# Tuning an antibody Fv against an Actinokineospora COQ10 START domain protein

The surface this Fv covers is mostly helical, mixing acidic and hydrophobic side chains with an arginine, and it extends to nearby loops and the target's C-terminus. The target is the coenzyme Q-binding protein COQ10 START domain-containing protein from Actinokineospora, or possibly one domain of it.

Target sequence: MCHYSHTATAAVPADEVFAYLADVRHLPEFFPRMVSAEPVGEQPSGNREVAIETDVDGERVAAKAWVLVDPETRSLRWGADGPNDYHGCLQVTDIGAGECSIEVSLHTARTDDPDVQSGIEMTVAQLTQAVAAA

Starting Fv: VH: EVQLQESGAELMKPGASVKISCKATGYKFTNYYMEWIKQRPGHSLEWIGEIVTANGKAYYNEKVKGKVTFTADASSNTAYMQLSSLTSEDSAVYYCARKKIILDYWGQGTTLTVSS VL: DIELTQSPATLSVTPGDSVSLSCRASQSVVSYLHWYQQKSHESPRLLIKYAKTLASGIPSRFSGSGSGTDFTLSINSVETEDFGVYFCQQSLSLLLTFGGGTKLDIK

Computed backbone of the complex, before any changes:
């Protein structure tokens, strides 16, 4: 069982950052291989299922994921059923002066893989840039 | 300077169709969703729906299902709303507004009058 | 749908007065409540985002407060340019909804 995490700060208020990240249709902006992300059914406030497509070596792969949105604590949790026990958490914390801290963590049953850690670091960097531009 | 310029006022007969345009300048068009809002005289603002300008996917308020169609043309930085089968209840001012996370810039509004 | 109820419907004041406008949500919207000003024959203008944060270029006499279901827009020392209609809007749901508005009139 492996746990990967990365934290960055953004010069943007926590509520603005969380509102941006809670709209799952922004996910392809941060995950280079993700082509689309669409909520299934009604607006995804709270517990939602999300249909995603990823590009794996030129081939579109469709999957479903669950997403838990908690605006009170500014947290997102997500996962997909499967043999890897993949799931993640994103936490936005107000650190004052119009700034926030963004922590992303990922859990998987796969053995330790340094490409996972560099992937999460790139994702957090791209998140930080996107929310600052918003 | 961010600007949303809507097409001019329209006077239409019942049963007709109309297409309202919203031209964006001063920012990257595909970085923001375009929202459409209706305001009838003496009524509040009513969200009609949105279009994801980057891929053309549209989302509609269920109350206007079948009445409106959104399109976007990234080459001209223009979003469109088409209203069909017009009735007097479609008489209103229609605004476009951009959204990344909030409606921060609005067009000047397009007045639509439907009269027999 | 998340309904937003604004009160009062009309508020008559003299320039220099301080006022508070109320917006109540039918269910918690946390802090995802925004305020807009619409002057006669103009489009809406964003005033307050996320309950409390002034939008760019908005005078400091405007302020917002509240969370959950009860929200307040305050204007400290109303100026003649402030008359118009004020709307609240929630963005917790992708189905955006607006309040019915409060008209701020000169007394």
């Amino acid at each position: 069982m492996c746990h990967y995490s990365h934290t960055a700060t953004a010069a943007v208020p926590a509520d603005e950052v969380f509102a941006y990240l809670a709209d799952v249709r922004h996910l392809p902006e941060f995950f280079p291989r993700m082509v689309s992300a669409e909520p299934v059914g009604e607006q995804p406030s709270g517990n939602r299922e999300v249909a995603i497509e990823t590009d794996v070596d030129g081939e579109r792969v469709a999957a479903k994921a669950w997403v838990l949105v908690d605006p009170e604590t500014r947290s997102l949790r997500w996962g997909a059923d499967g043999p890897n026990d993949y799931h993640g958490c994103l936490q936005v914390t107000d650190i004052g002066a119009g700034e926030c801290s963004i922590e992303v963590s990922l859990h998987t049953a796969r053995t330790d893989d340094p490409d996972v850690q560099s992937g999460i670091e790139m994702t957090v960097a791209q998140l930080t840039q996107a929310v600052a531009a918003a | 300077e961010v600007q949303l310029q809507e097409s001019g006022a329209e006077l239409m007969k019942p049963g007709a169709s109309v297409k309202i345009s919203c031209k964006a300048t001063g920012y990257k068009f595909t970085n923001y969703y375009m929202e459409w809002i209706k305001q009838r005289p003496g009524h509040s603002l009513e969200w009609i729906g949105e279009i994801v300008t980057a891929n053309g996917k549209a989302y509609y308020n269920e109350k206007v299902k079948g009445k409106v169609t959104f399109t976007a043309d990234a080459s001209s930085n223009t979003a469109y709303m088409q209203l069909s089968s017009l009735t007097s209840e479609d008489s209103a001012v229609y605004y476009c507004a951009r959204k990344k996370i909030i409606l921060d810039y609005w067009g000047q509004g397009t007045t639509l009058t439907v009269s027999s | 749908d998340i309904e937003l109820t604004q009160s009062p419907a009309t508020l008559s004041v003299t320039p220099g007065d301080s006022v508070s406008l109320s917006c109540r949500a039918s269910q918690s919207v946390v802090s995802y409540l925004h305020w807009y000003q619409q002057k006669s024959h103009e489009s809406p203008r964003l005033l307050i985002k996320y309950a409390k944060t002034l939008a760019s270029g908005i005078p400091s006499r405007f302020s917002g407060s509240g969370s959950g279901t009860d929200f307040t827009l305050s204007i400290n020392s109303v100026e003649t340019e402030d008359f118009g209609v004020y709307f609240c809007q929630q963005s917790l749901s992708l189905l955006l909804t607006f309040g019915g508005g409060t008209k701020l009139d000169i007394k």

Binder residues are labelled VH or VL, and unlabelled residues belong to the target. Numbering runs sequentially along each chain rather than following an antibody scheme. Every structure and binding effect here is a computed estimate, with nothing measured.

At the start, VH surrounds Arg25 and His26 and reaches Tyr20 and Ala134, while VL covers Asp15, Glu16, Ala19 and Pro71. Each mutant is built on and compared with the working design, meaning the best so far.

## 1. VL Val30Phe and VL Tyr32Arg

In CDR-L1, VL Val30 rests against Pro71 and Glu72, and VL Tyr32 against Ala19 and Pro71. If these substitutions are engineered in, the target is predicted to find the Fv a far looser partner. No reliable binding mode emerges. Extra bulk or a charge on this largely nonpolar patch could be responsible.

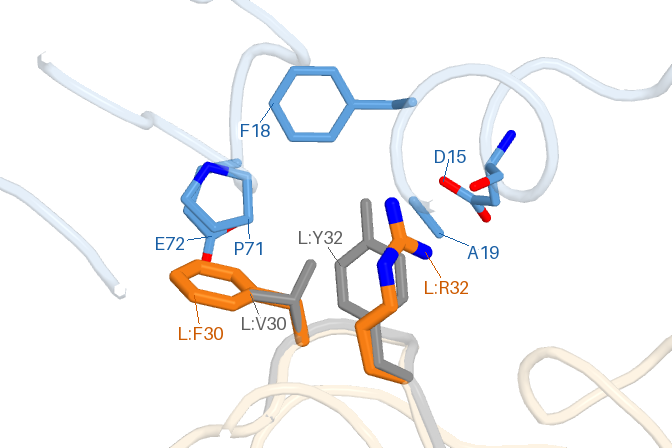
VL Val30Phe and Tyr32Arg overlaid on the earlier pose near Ala19, Pro71 and Glu72, with old side chains gray, new ones orange and target residues blue. Throughout, dashed lines are the polar contacts of just the one model drawn; the description keeps to bonds found in a majority of the models.

## 2. VH Glu50Asp

VH Glu50, in CDR-H2, forms a salt bridge with Arg25. Shortening it is likely an improvement, and this becomes the working design. The bridge survives, VH Val52 now meets Arg25, and VH Tyr33 and VL Leu94 reach Asp23. The shorter acid may let the surrounding loops settle closer.

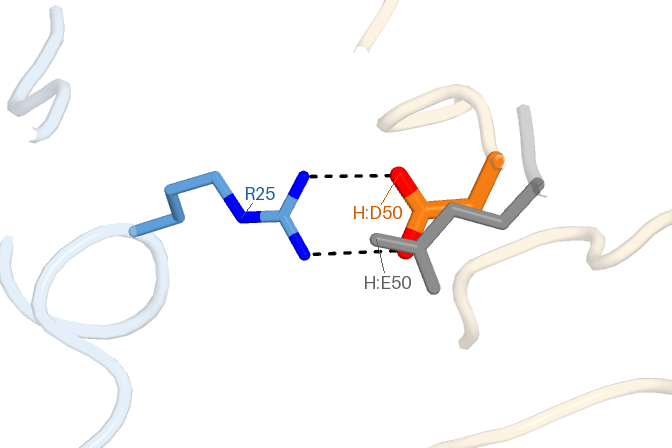
VH Glu50Asp beside Arg25.

## 3. VH Tyr33Asn, VH Asp50Glu and VL Tyr50Gln

VH Tyr33 hydrogen-bonds to Asp23 and lies against Arg25 and His26, VH Asp50 pairs with Arg25, and VL Tyr50 covers Asp15, Glu16 and Ala19. With these substitutions, the binder is expected to hold the target much less firmly. Its placement becomes uncertain, plausibly because two broad aromatic surfaces disappear together.

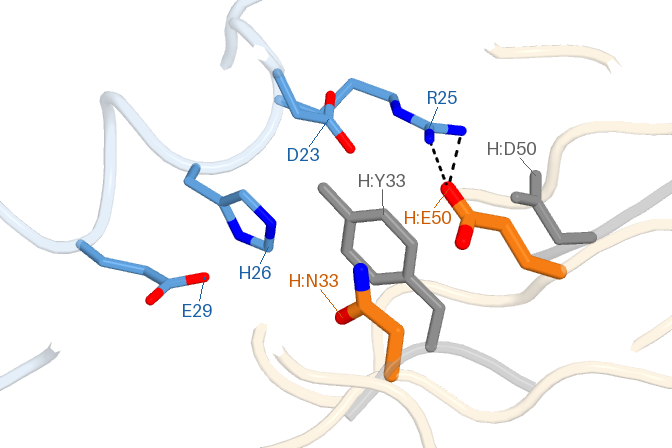
VH Tyr33Asn and Asp50Glu near Asp23, Arg25 and His26.

## 4. VH Tyr33Ile, VH Ile101Leu and VL Leu95His

VH Tyr33 contacts Asp23, Arg25 and His26, VH Ile101 touches Glu16, Ala19 and Tyr20, and VL Leu95 has no lasting partner. The mutant is modelled to engage less strongly than the working design. VH Ile33 only grazes the tyrosine's partners, VH Leu101 trades Ala19 for Ala134, and VL His95 stays unengaged. The missing ring is a reasonable suspect, though it is not isolated.

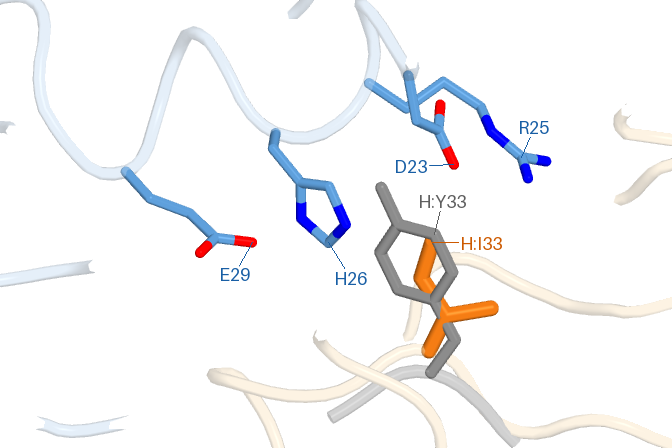
VH Tyr33Ile near Asp23, Arg25 and His26.

## 5. VH Lys28Thr, VH Tyr33Phe and VL Leu94Thr

VH Lys28 makes no stable contact, VH Tyr33 sits against Asp23, Arg25 and His26, and VL Leu94 touches Asp23 and Pro39. Carrying these substitutions, the binder is improved in predicted binding, and all three go forward. VH Phe33 keeps Arg25 and His26 but gives up Asp23, VL Thr94 keeps only Asp23, and VH Thr28 remains free. The contacts alone do not explain the gain.

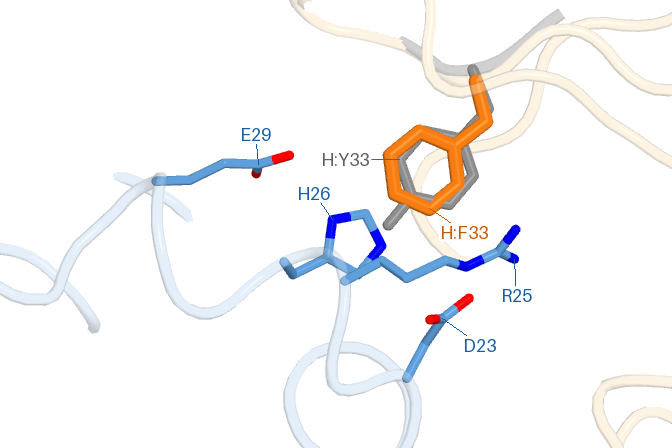
VH Tyr33Phe near Asp23, Arg25 and His26.

## 6. VH Phe33Tyr

This restores the hydroxyl to the ring lying against Arg25 and His26. The mutant loses predicted affinity. VH Tyr33 hydrogen-bonds to the Arg25 backbone, but VH Val52 loses touch with that arginine. As a lone substitution, this shows a preference for phenylalanine here, perhaps because accommodating the hydroxyl disturbs nearby packing.

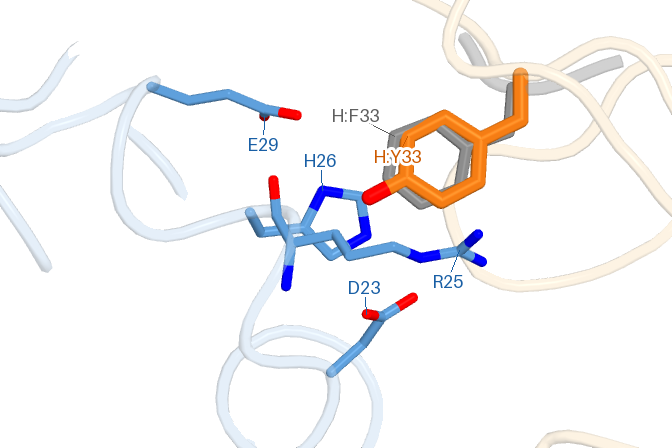
VH Phe33Tyr near Arg25 and His26.

## 7. VH Lys100Val

VH Lys100, in CDR-H3, lies along Tyr20 and Ala134 and makes a backbone hydrogen bond with His26. With valine engineered in, the target should find a much looser partner, according to the prediction. No dependable pose remains. Valine lacks both the reach and the positive charge that probably suit this spot by the target's C-terminus.

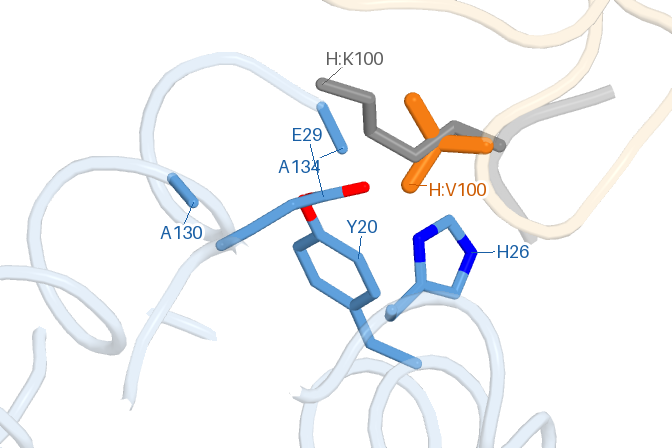
VH Lys100Val near Tyr20, His26 and Ala134.

## 8. VH Asp50Glu, VL Tyr32Phe and VL Ala55Gln

VH Asp50 bridges to Arg25, VL Tyr32 now touches Asp15 and Pro71, and VL Ala55 has no steady partner. The combination is likely a wash, so the working design stays. VH Glu50 retains the bridge, VH Val52 loses Arg25, VL Phe32 shifts to Phe18 and Ala19, and VL Gln55 adds no contact. Small gains and losses may cancel.

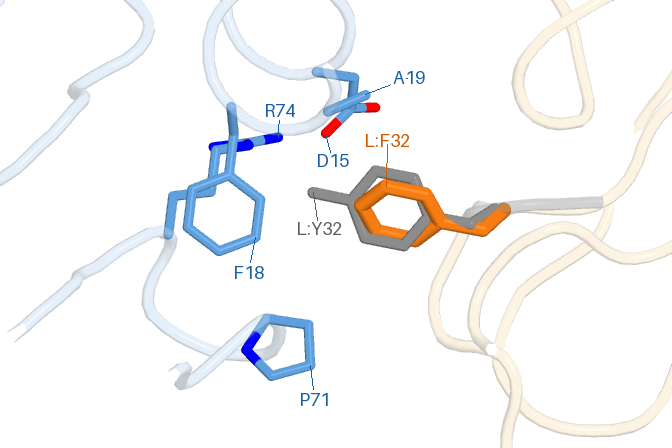
VL Tyr32Phe among Asp15, Phe18, Ala19 and Pro71.

## 9. VH Asp50Tyr and VL Ser93Leu

VH Asp50 is the charge partner of Arg25, while VL Ser93 has no regular contact. With this pair, the modelled binder holds the target far less firmly and has no trustworthy pose. Replacing the acid with a bulky neutral ring is the likelier cause, although the leucine could contribute.

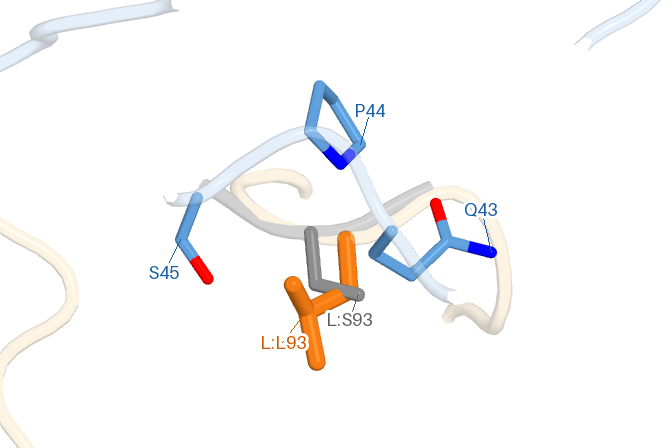
VL Ser93Leu near Gln43, Pro44 and Ser45.

## 10. VH Lys57Glu, VH Lys100Tyr and VL Leu92Met

VH Lys57 forms a salt bridge with Glu38, VH Lys100 contacts Tyr20, His26 and Ala134, and VL Leu92 rests on Pro71. This mutant is predicted to engage far less strongly than the working design. Its docking is unresolved. An acid facing Glu38 should be repelled, and losing VH Lys100 might be enough by itself.

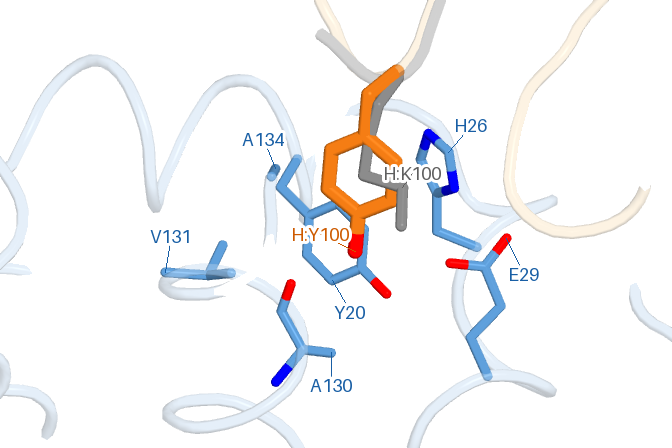
VH Lys100Tyr overlaid on the earlier pose near Tyr20, His26 and Ala134.

## 11. VH Ile102Val, VL Tyr32Phe and VL Ser93Gly

Of these positions, only VL Tyr32 has steady partners, Asp15 and Pro71. Carrying the substitutions, the binder is about unchanged in computed binding, and they are not kept. VL Phe32 touches Phe18, Ala19 and Pro71, VL Gly93 brushes Pro44, and VH Val102 stays unengaged. Together with mutant 8, this suggests the VL Tyr32 hydroxyl is dispensable.

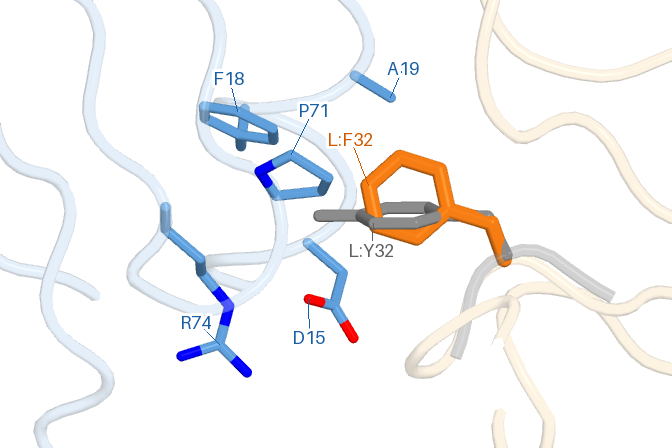
VL Tyr32Phe near Phe18, Ala19 and Pro71.

## 12. VH Phe33Tyr and VL Leu92Phe

VH Phe33 lies against Arg25 and His26, and VL Leu92 against Pro71. The mutant loses a great deal of predicted affinity. Both new residues keep those partners, and VL Phe92 adds Ser45, so the contacts offer little explanation. The tyrosine alone cost less in mutant 6, suggesting that the ring at VL 92 adds to the penalty.

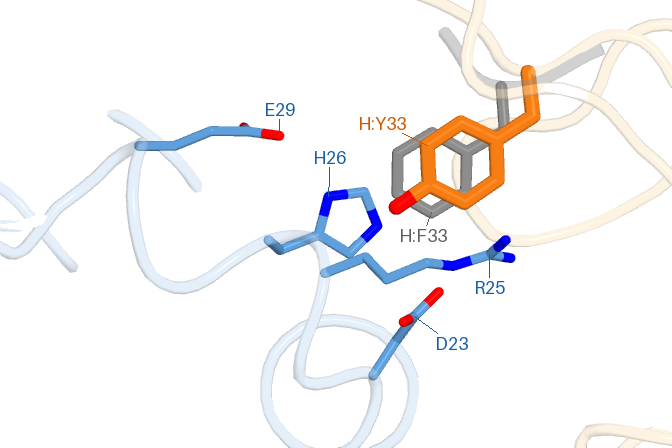
VH Phe33Tyr beside Asp23, Arg25 and His26.

## 13. VH Tyr59Ala and VH Ile101Thr

VH Tyr59 by now only skims Arg25, while VH Ile101 touches Glu16, Ala19 and Tyr20. If both are replaced, the target is expected to find a tighter partner, and this becomes the working design. VH Ala59 still skims Arg25, and VH Thr101 keeps Ala19 and Tyr20.

New hydrogen bonds run from VH Thr28 and VH Asn31 to the Ala134 backbone, and from VH Lys100 to the Ala130 backbone, as that lysine stops packing against Ala134. The smaller side chains may let VH seat better on the C-terminus, but neither can be credited separately.

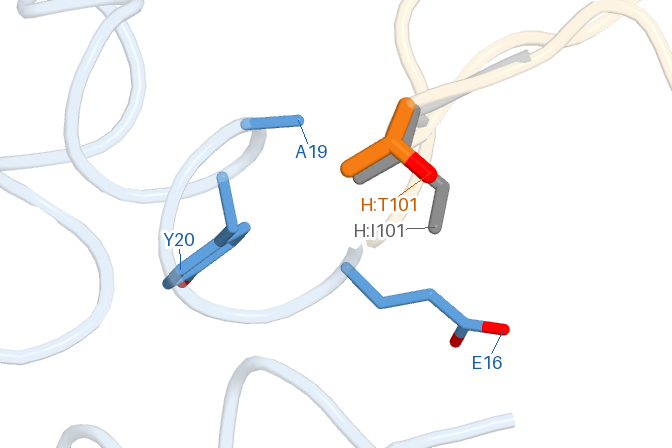
VH Ile101Thr near Glu16, Ala19 and Tyr20.

## 14. VH Tyr32Leu and VH Lys100Leu

VH Tyr32 lightly touches Ala133 and Ala134. VH Lys100 lies against Tyr20 and Val131, keeps its His26 bond, and hydrogen-bonds to the backbone of Ala130 and Ala133. The double leucine is likely a major setback. No convincing complex forms, possibly because leucine has no amine to offer the carbonyls at the helix end.

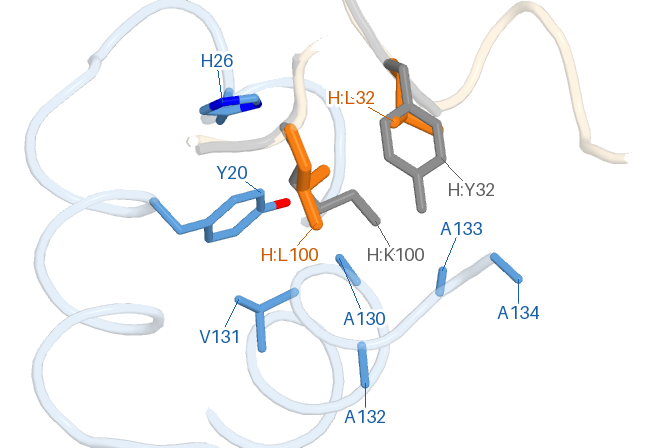
VH Lys100Leu and Tyr32Leu overlaid on the earlier pose near Tyr20, Ala130, Ala133 and Ala134.

## 15. VH Lys100Phe, VH Thr101Met and VL Leu95Tyr

VH Lys100 links Tyr20 and His26 to the C-terminus, VH Thr101 touches Ala19 and Tyr20, and VL Leu95 grazes Glu42. With these substitutions, the binder is predicted to hold on much less firmly. The pose is again uncertain. That fits a need for the lysine, though the other two enlargements may also hurt.

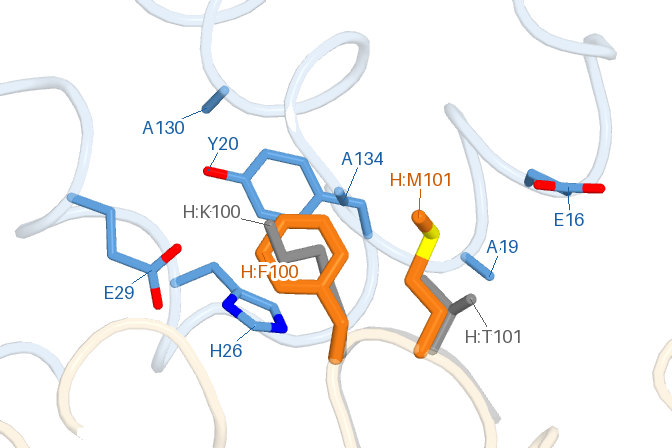
VH Lys100Phe and Thr101Met near Ala19, Tyr20, His26 and Ala130.

## 16. VH Asp50Glu, VL Ser93Glu and VL Leu95Pro

VH Asp50 pairs with Arg25, VL Ser93 has no stable partner, and VL Leu95 just reaches Glu42. The modelled mutant engages far less strongly than the working design. The salt bridge persists, and neither new VL residue makes steady contact. VH Lys100 returns to packing against Ala134, and the hydrogen bonds gained in mutant 13 vanish. Since mutant 8 tolerated VH Glu50, a proline reshaping CDR-L3 or added charge near an acidic loop may matter more.

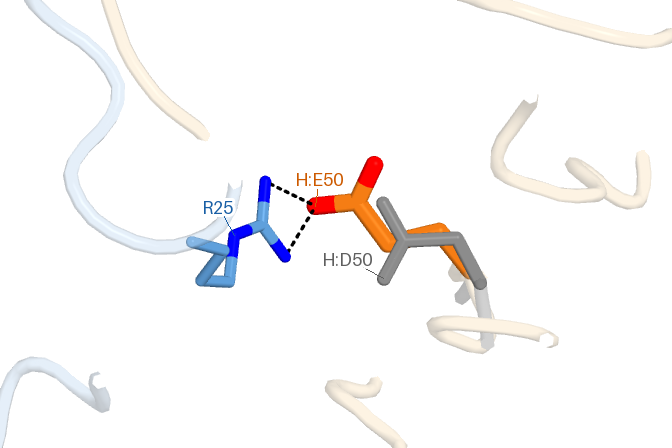
VH Asp50Glu facing Arg25.

## 17. VH Thr28Lys and VL Tyr32Arg

VH Thr28 hydrogen-bonds to the Ala134 backbone, and VL Tyr32 rests on Ala19. Carrying this pair, the binder is severely impaired in predicted binding, with no well-defined pose. Both mutants containing VL Arg32 behave this way, suggesting a poor match to the nonpolar patch, though neither tests it alone.

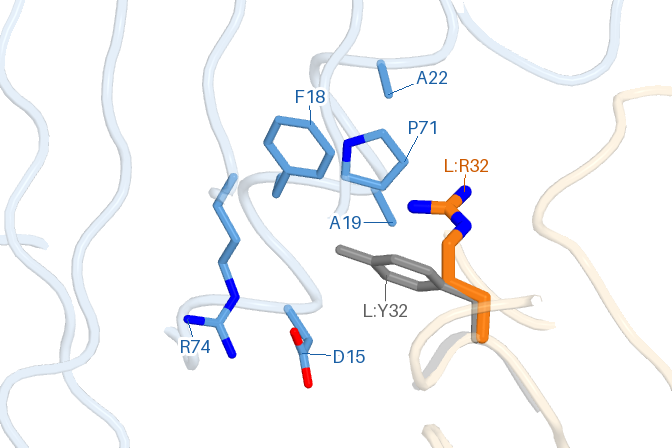
VL Tyr32Arg overlaid on the earlier pose near Phe18, Ala19 and Pro71.

## The resulting design and what the target wants

Mutant 13 is the best overall, with a confidently modelled interface and far better predicted binding than the start. It carries VH Lys28Thr, Tyr33Phe, Glu50Asp, Tyr59Ala and Ile101Thr, plus VL Leu94Thr.

Final Fv: VH: EVQLQESGAELMKPGASVKISCKATGYTFTNYFMEWIKQRPGHSLEWIGDIVTANGKAAYNEKVKGKVTFTADASSNTAYMQLSSLTSEDSAVYYCARKKTILDYWGQGTTLTVSS VL: DIELTQSPATLSVTPGDSVSLSCRASQSVVSYLHWYQQKSHESPRLLIKYAKTLASGIPSRFSGSGSGTDFTLSINSVETEDFGVYFCQQSLSTLLTFGGGTKLDIK

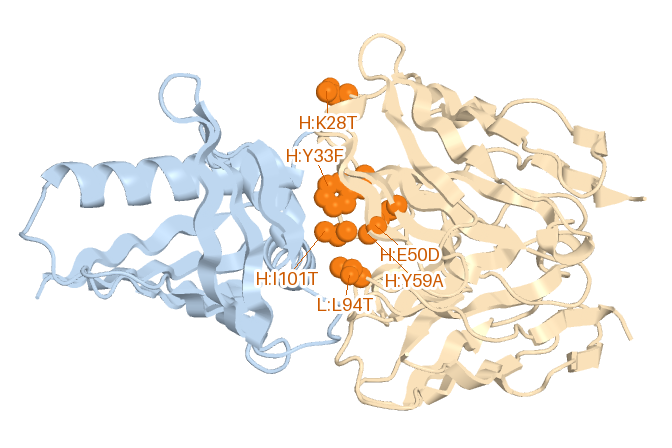
The final complex, with the target pale blue, the binder pale orange and side chains that differ from the start as orange spheres.

Around Arg25 and His26, the predictions favor a short acid at VH 50 and phenylalanine at VH 33. Between Tyr20 and the C-terminus they favor lysine at VH 100, since every mutant replacing it fares far worse. Smaller residues at VH 59 and VH 101 are favored as a pair, accompanied by hydrogen bonds from VH Thr28 and VH Asn31 to Ala134.

On the VL side, the favored design keeps Tyr50 over Asp15, Glu16 and Ala19, an aromatic ring at 32, and the modest hydrophobes Val30 and Leu92 against Pro71.

The clearest things to avoid are losing VH Lys100 and restoring the hydroxyl at VH 33. Combined mutants also argue, less directly, against removing the VH 33 ring or the VH 50 acid, placing an acid opposite Glu38, putting arginine at VL 32, and adding bulk beside Pro71.